Shaping a nanobody against an FeoC-type regulator

The starting design is a 120-residue nanobody that sits against a largely helical patch of its target, an HTH-type FeoC domain-containing transcriptional regulator from Pseudomonadota. Every structure and outcome here is computed rather than measured.

Target sequence: MILSRVSAYLKQHRQASLLDMSIGLDTDAEALRGMLDVLQRKGRVHKLPSGTACGGGCNKCSSDTIELYAWAGPA

Starting design: QWQLVESGGGLVQAGGSLRLSCTASGFTVRDYDMAWYRQTAGNEREWVAFINTDGDTDYAKSVKGRFTISRDNAKNTVYLQMNSLKPEDTAVYYCATFELTPTGGVRTHWGQGTPVTVSS

Here is the predicted structure of the unmutated complex.
């Protein structure tokens, strides 16, 4: 099941960019975006706002165009 | 080899309806998650609808209540029924499926796309 693969990835990593997930799951970023939308509607993940580079002034944030997702499901 | 072939696109007036078909070969649609995406010029493909192997469906907010995804296992085909079409629904529509690799990766298979134009 594709949704369980994406869900498990984010549960493990807590936060990841779309690019990180594309590489880690070896799949198209465009396809992943759709799966993340489904998981978001189910309350498992949420997309961080565009331009959210860092969650509190962190130095590891990528460029302003990076799409970030956070785990929002059960622990 | 896995193939997906979309059909049913065309020109339709706003408020109209179309049904898109996606016929698969090389695999059985019953056993895999299936999805529809769409793409406008200059943009990446955006997700539209999803149906999992259990028959659970989900839709993008912009199409929910107007579009319905369904599966016909006997014909090895997935459909997208599009009602109450709007000019912003104009796009090339792609069918997709997701093959799980032995190493835990996901290979996405895309069709060639079928263009839909909604005139005002």
């Amino acid at each position: 099941m594709i949704l369980s693969r994406v869900s498990a990835y984010l549960k493990q990593h807590r936060q990841a960019s779309l690019l990180d997930m594309s590489i880690g799951l070896d799949t198209d970023a465009e396809a992943l975006r759709g799966m993340l939308d489904v998981l978001q509607r189910k309350g498992r993940v949420h997309k961080l706002p565009s331009g959210t580079a860092c969650g509190g002034g962190c130095n590891k944030c990528s460029s302003d165009t990076i799409e970030l997702y956070a785990w929002a499901g059960p622990a | 080899q896995w193939q997906l072939v979309e059909s049913g696109g065309g020109l339709v007036q706003a408020g109209g309806s179309l049904r898109l078909s996606c016929t698969a070969s090389g695999f059985t649609v019953r056993d895999y998650d299936m999805a529809w995406y769409r793409q406008t010029a200059g943009n990446e493909r955006e997700w539209v609808a999803f149906i999992n192997t259990d028959g659970d469906t989900d839709y993008a907010k912009s199409v929910k209540g107007r579009f319905t995804i369904s599966r016909d296992n006997a014909k090895n085909t997935v459909y997208l029924q599009m009602n109450s079409l709007k000019p912003e629904d104009t796009a090339v529509y792609y069918c997709a499926t997701f093959e799980l690799t032995p190493t835990g990766g996901v290979r996405t298979h895309w069709g060639q796309g079928t263009p839909v134009t909604v005139s005002s």

Numbering runs sequentially along each chain, with no antibody scheme, and residues belong to the nanobody unless marked as the target's. The CDR3 loop lies over target I2, R5, T27 and M35, while CDR1 and CDR2 meet the target's N-terminus. Framework residues Y37, W47 and W110 rest along target A31 to V38, and E44 and R45 form salt bridges with target R33 and E30. This design is the first running best, and each candidate is built on the running best of the moment.

1. F98 in CDR3 rests against target I2 and M35. Does F98→V make binding tighter, looser or the same? Far looser, by prediction. The candidate has no reliable placement on the target, perhaps because valine is too short to cover the hydrophobic surface under the ring.

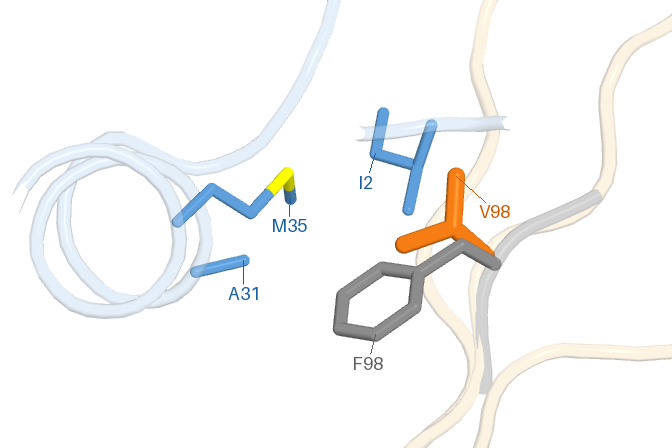
F98→V overlaid on the earlier pose, with the old side chain in gray, the new in orange and target I2, A31 and M35 in blue. Here and below, any dashes link polar atoms that lie close in one sampled model; the discussion ignores those that don't recur across predictions.

2. F50 touches target I2 and L3, F98 touches target I2 and M35, and G104 grazes target R5. Would F50→M/F98→N/G104→A make the complex more or less stable? Much less stable in the model, with no dependable pose. Polar asparagine on a greasy patch is a plausible cause, though the replacements cannot be judged separately.

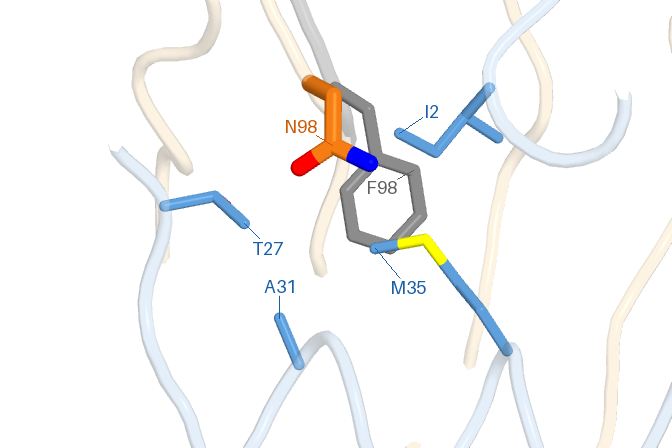
F98→N superimposed on the earlier pose beside target I2, T27, A31 and M35.

3. V106 in CDR3 nestles against target I2 and T27, and its backbone hydrogen-bonds to target L25 and T27. How does V106→R alter recognition? Predicted recognition worsens sharply, and no convincing complex emerges. A long, charged arginine probably fits poorly where a compact hydrophobic group sits.

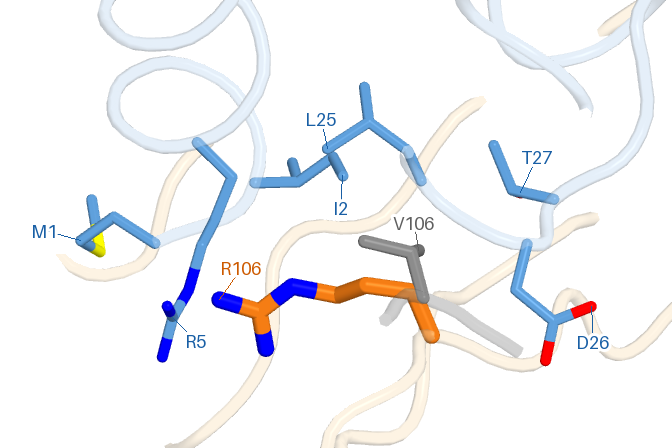
V106→R laid onto the earlier pose, among target I2, R5, L25 and T27.

4. D58 in CDR2 forms a salt bridge with target R41, while G105 in CDR3 skims target L25 and D26. Does D58→Y/G105→L bring stronger binding than the running best? Yes, stronger binding is predicted, and both replacements carry forward. Y58 trades the salt bridge for packing against target V38 and K42, and L105 settles onto target L25 and D26. Target I2 also gains L100 as a partner and loses F50. Broader nonpolar contact may explain the gain, but this candidate cannot say which replacement supplies it.

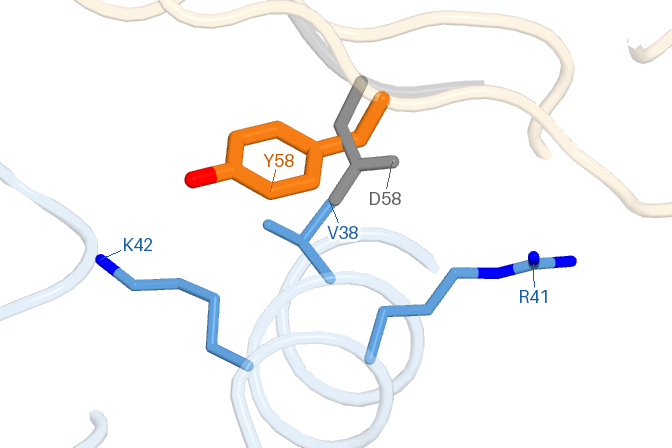
D58→Y with target V38, R41 and K42.

5. D33 in CDR1 touches target I2 and hydrogen-bonds to its backbone. What is the verdict on D33→Y: tighter, looser or the same? Computed binding is far looser, with no trustworthy pose. The ring may be too large for the space beside the target's N-terminus.

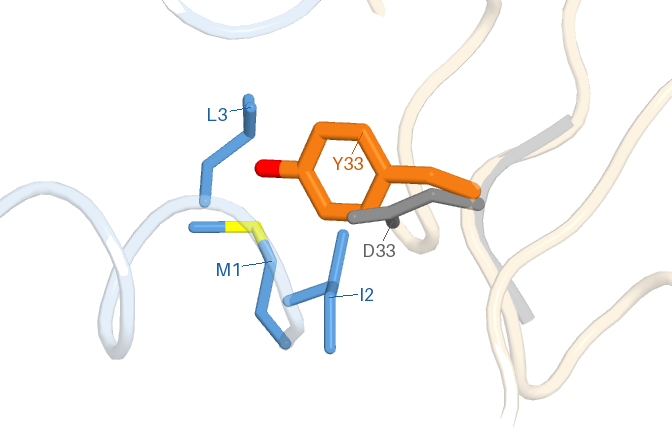
D33→Y overlaid on the earlier pose near target M1, L3 and I2.

6. L105 lies against target L25 and D26. If L105→Y goes in, is the complex more or less stable? It is predicted to be much less stable. There is no reliable pose to inspect, but a rigid aromatic ring may be harder to accommodate here than leucine or glycine.

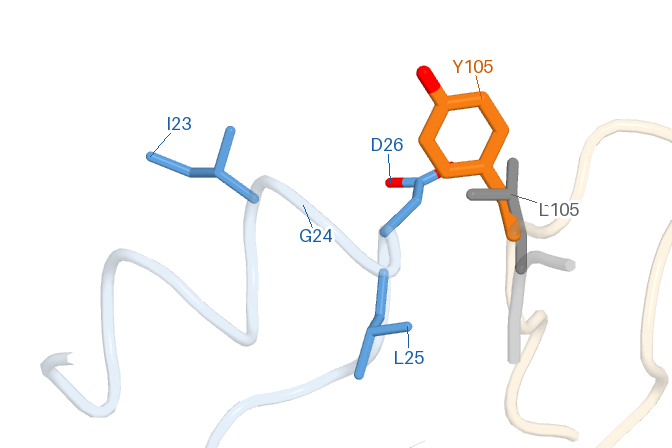
L105→Y beside target I23, G24, L25 and D26.

7. In CDR3, the backbone of G104 hydrogen-bonds to target R5, and R107 makes a salt bridge with target D26. What does G104→Y/R107→H do to recognition? Modelled recognition deteriorates badly, leaving the placement uncertain. Tyrosine could restrict a turn that needs glycine's flexibility, and mostly neutral histidine is a poor partner for aspartate. Either or both may matter.

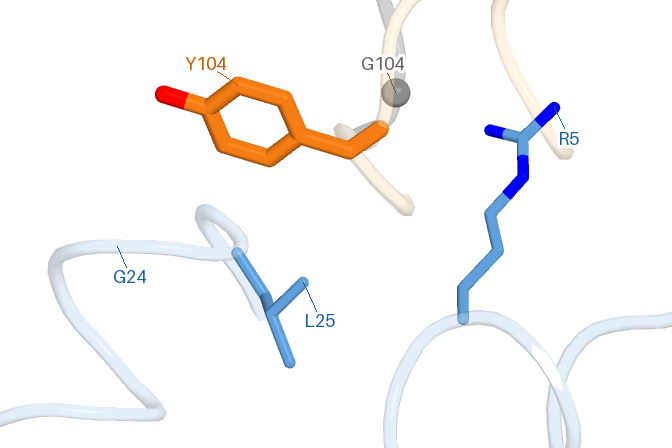
G104→Y with target R5, G24 and L25.

8. N52 in CDR2 has no lasting target contact in the running best. Does N52→E strengthen binding? Yes, according to the prediction, and this becomes the running best. E52 reaches target L3 and forms a salt bridge with target K42, so its extra length and negative charge are the likely benefit. Y58 adds contact with target R41, while D33 loses its hydrogen bond to target I2.

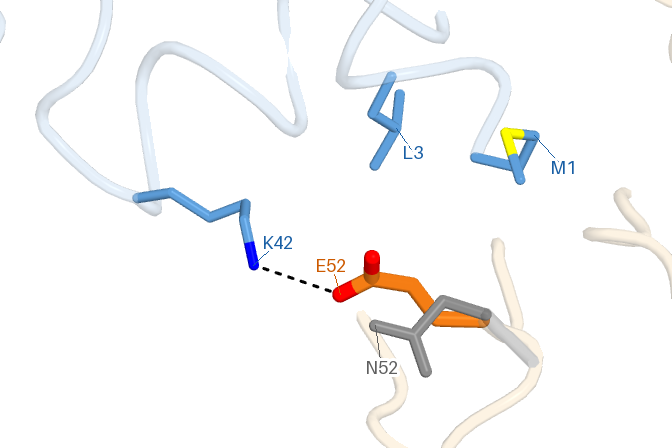
N52→E with target M1, L3 and K42.

9. D33 still touches target I2, and Y58 lies across target V38, R41 and K42, hydrogen-bonding to the last. Is binding tighter, looser or unchanged with D33→G/Y58→F? Far looser in the model. G33 makes no consistent contact, and F58 stays on target V38 and K42 but loses the hydrogen bond and its contact with target R41. Contacts shift elsewhere too, with T108 losing its hydrogen bond to target T27. The missing aspartate, the missing hydroxyl or both could be responsible.

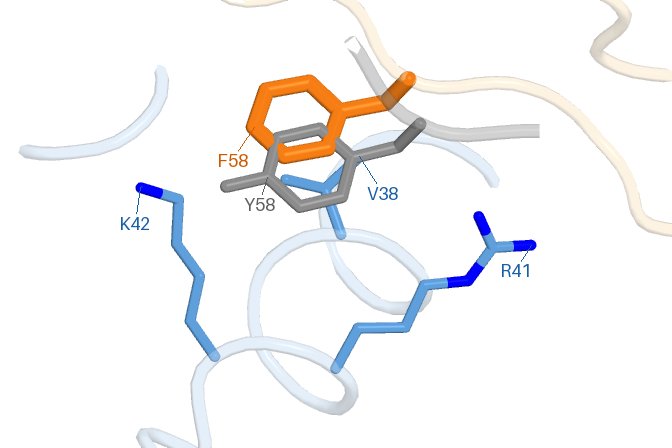
Y58→F against target V38, R41 and K42.

10. T28 in CDR1 has no regular partner on the target, whereas L105 covers target L25 and D26. Would T28→S/L105→G raise or lower the stability of the complex? Predicted stability is about equal, so the running best stays. S28 also lacks a partner, and G105 only brushes target L25. This suggests that leucine adds little here and that Y58 matters more in candidate 4.

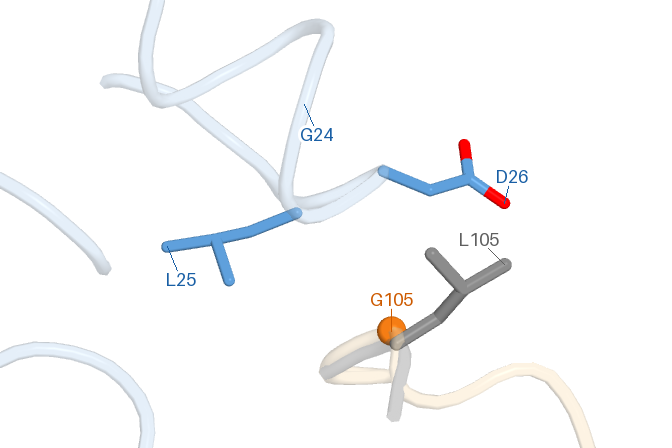
L105→G beside target G24, L25 and D26.

11. The backbone of Y59 hydrogen-bonds to target R41, L100 touches target I2 and R5, and T108 hydrogen-bonds to target T27 while resting on target A31. How does Y59→F/L100→I/T108→I change recognition? It is predicted to worsen. F59 and I100 keep their predecessors' contacts, but I108 now leans on target T27 and D28 without a hydrogen bond. Losing threonine's hydroxyl is a reasonable suspect, although other contacts also shift and no replacement is isolated.

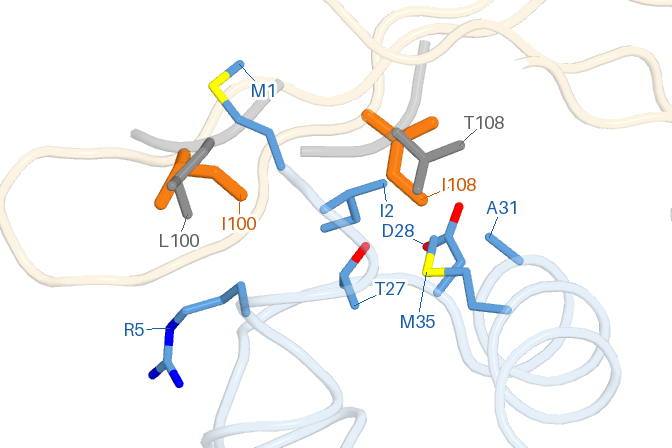
T108→I and L100→I among target I2, R5, T27, D28 and A31.

12. D33 and V106 both touch target I2, and V106 also holds target L25 and T27 through packing and backbone hydrogen bonds. Can D33→W/V106→Q outbind the running best? No, predicted binding weakens greatly, and no credible pose results. Bulk at 33 and a longer polar group at 106 echo candidates 5 and 3, so both may contribute.

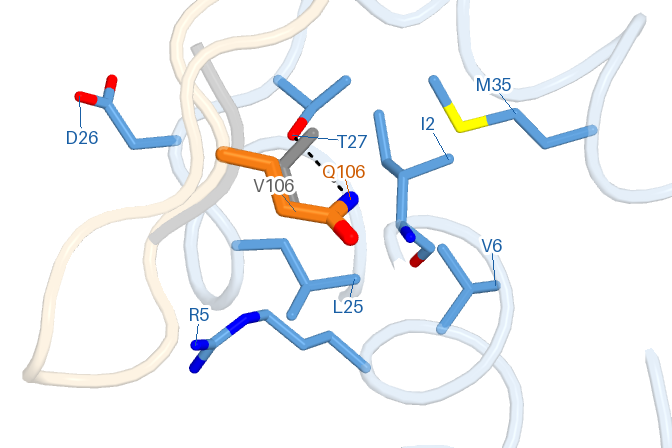
V106→Q surrounded by target I2, R5, L25, T27 and M35.

13. Y58 meets target V38, R41 and K42; F98 meets target I2 and M35; and L105 meets target L25 and D26. Would the complex be more or less stable with Y58→K/F98→D/L105→Q? Far less stable, as computed, and its arrangement is uncertain. Lysine near positive target residues and aspartate on a hydrophobic patch both look costly, though their shares are unknown.

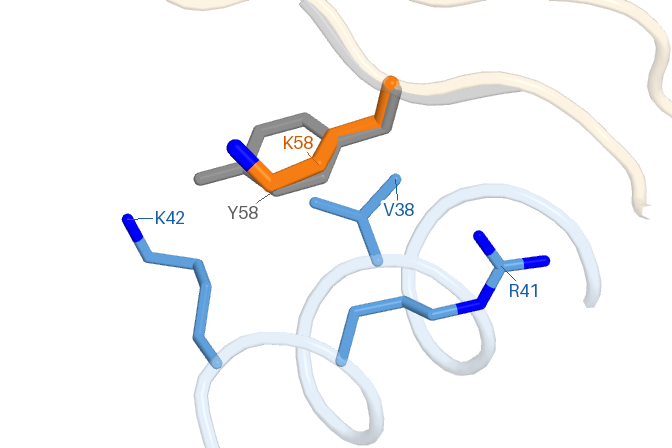
Y58→K superimposed on the earlier pose with target V38, R41 and K42.

14. D33 touches target I2, the G104 backbone bonds to target R5, and V106 sits among target I2, L25 and T27. Does D33→H/G104→Q/V106→T tighten binding, loosen it or leave it alone? The predicted hold is much looser. With no secure pose, contacts cannot explain why. Threonine keeps valine's shape but adds polarity, which is one possible cost alongside the larger residues at 33 and 104.

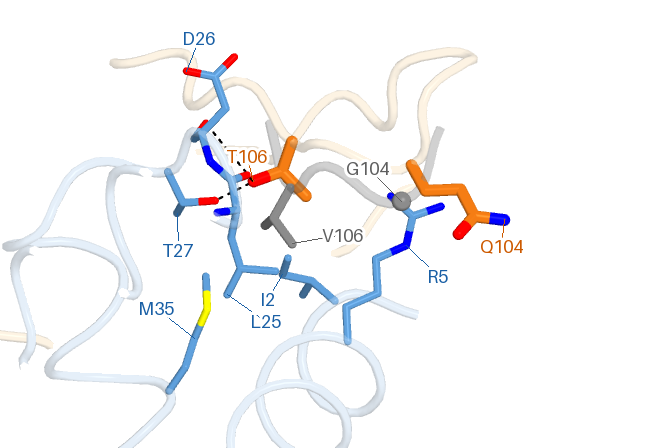
V106→T and G104→Q with target I2, R5, L25 and T27.

15. F98 still presses on target I2 and M35. How does F98→I affect recognition? It worsens greatly in the prediction, which finds no dependable placement. As with valine, being hydrophobic seems insufficient, and the site probably needs the reach and flat face of the ring.

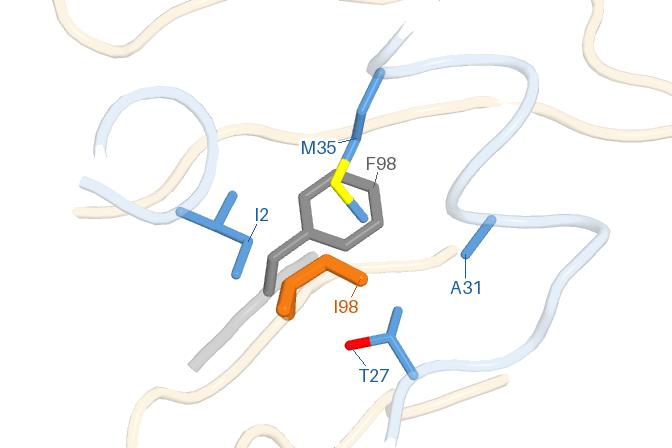
F98→I near target I2, T27, A31 and M35.

16. Along CDR3, L100 touches target I2 and R5, L105 touches target L25 and D26, and V106 touches target I2, L25 and T27. Does L100→E/L105→G/V106→I give stronger binding? Yes, modelled binding is stronger, and this candidate becomes the running best. E100 and G105 make only glancing contact, but I106 keeps valine's contacts, including the backbone hydrogen bonds, and extends to target R5 and M35. D33 regains its hydrogen bond to target I2. Fuller packing by isoleucine is a plausible explanation, though it is not tested alone.

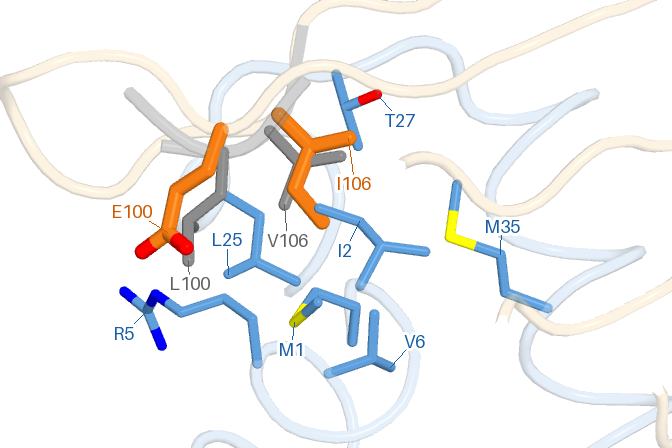
V106→I and L100→E among target I2, R5, L25, T27 and M35.

17. I106 fits against target I2, R5, T27 and M35. Is binding tighter, looser or the same after I106→Y? It is expected to be far looser. Y106 lies against target M1, I2 and R5 and hydrogen-bonds to the backbone of target M1, but gives up packing with target T27 and M35 and the backbone bond to target L25. The ring appears too large for isoleucine's niche.

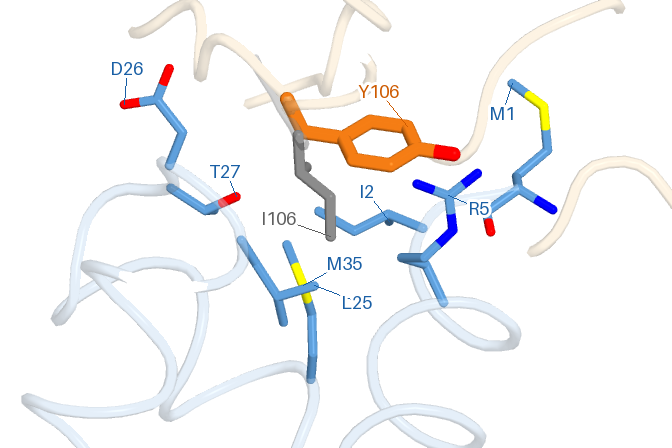
I106→Y with target M1, I2, R5, L25, T27 and M35.

The best design overall is candidate 16, which differs from the start by N52→E/D58→Y/L100→E/V106→I, with position 105 back at glycine. Its predicted binding is far better than the start's, and its modelled interface is moderately confident.

Final design: QWQLVESGGGLVQAGGSLRLSCTASGFTVRDYDMAWYRQTAGNEREWVAFIETDGDTYYAKSVKGRFTISRDNAKNTVYLQMNSLKPEDTAVYYCATFEETPTGGIRTHWGQGTPVTVSS

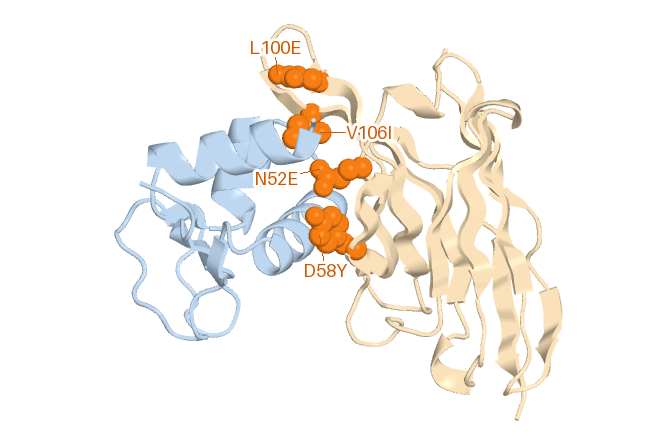
The whole final complex, with the target in pale blue, the nanobody in pale orange and side chains that differ from the start as orange spheres.

The predictions favor a binder that covers target I2 and M35 with phenylalanine at 98 and a branched hydrophobic residue at 106, isoleucine in the best design, whose backbone bonds to target L25 and T27. Around target V38, R41 and K42, they favor tyrosine at 58 for packing and a hydrogen bond, plus glutamate at 52 for a salt bridge. The best design also keeps aspartate at 33, glycine at 104, threonine at 108 and the framework contacts, which no candidate alters directly. Position 105 accepts glycine or leucine. The clearest things to avoid are smaller aliphatic residues at 98, arginine at 106, and tyrosine at 33, 105 or 106. Polar replacements at 98, glutamine or threonine at 106 and lysine at 58 also look unfavorable, though they appear only in combinations.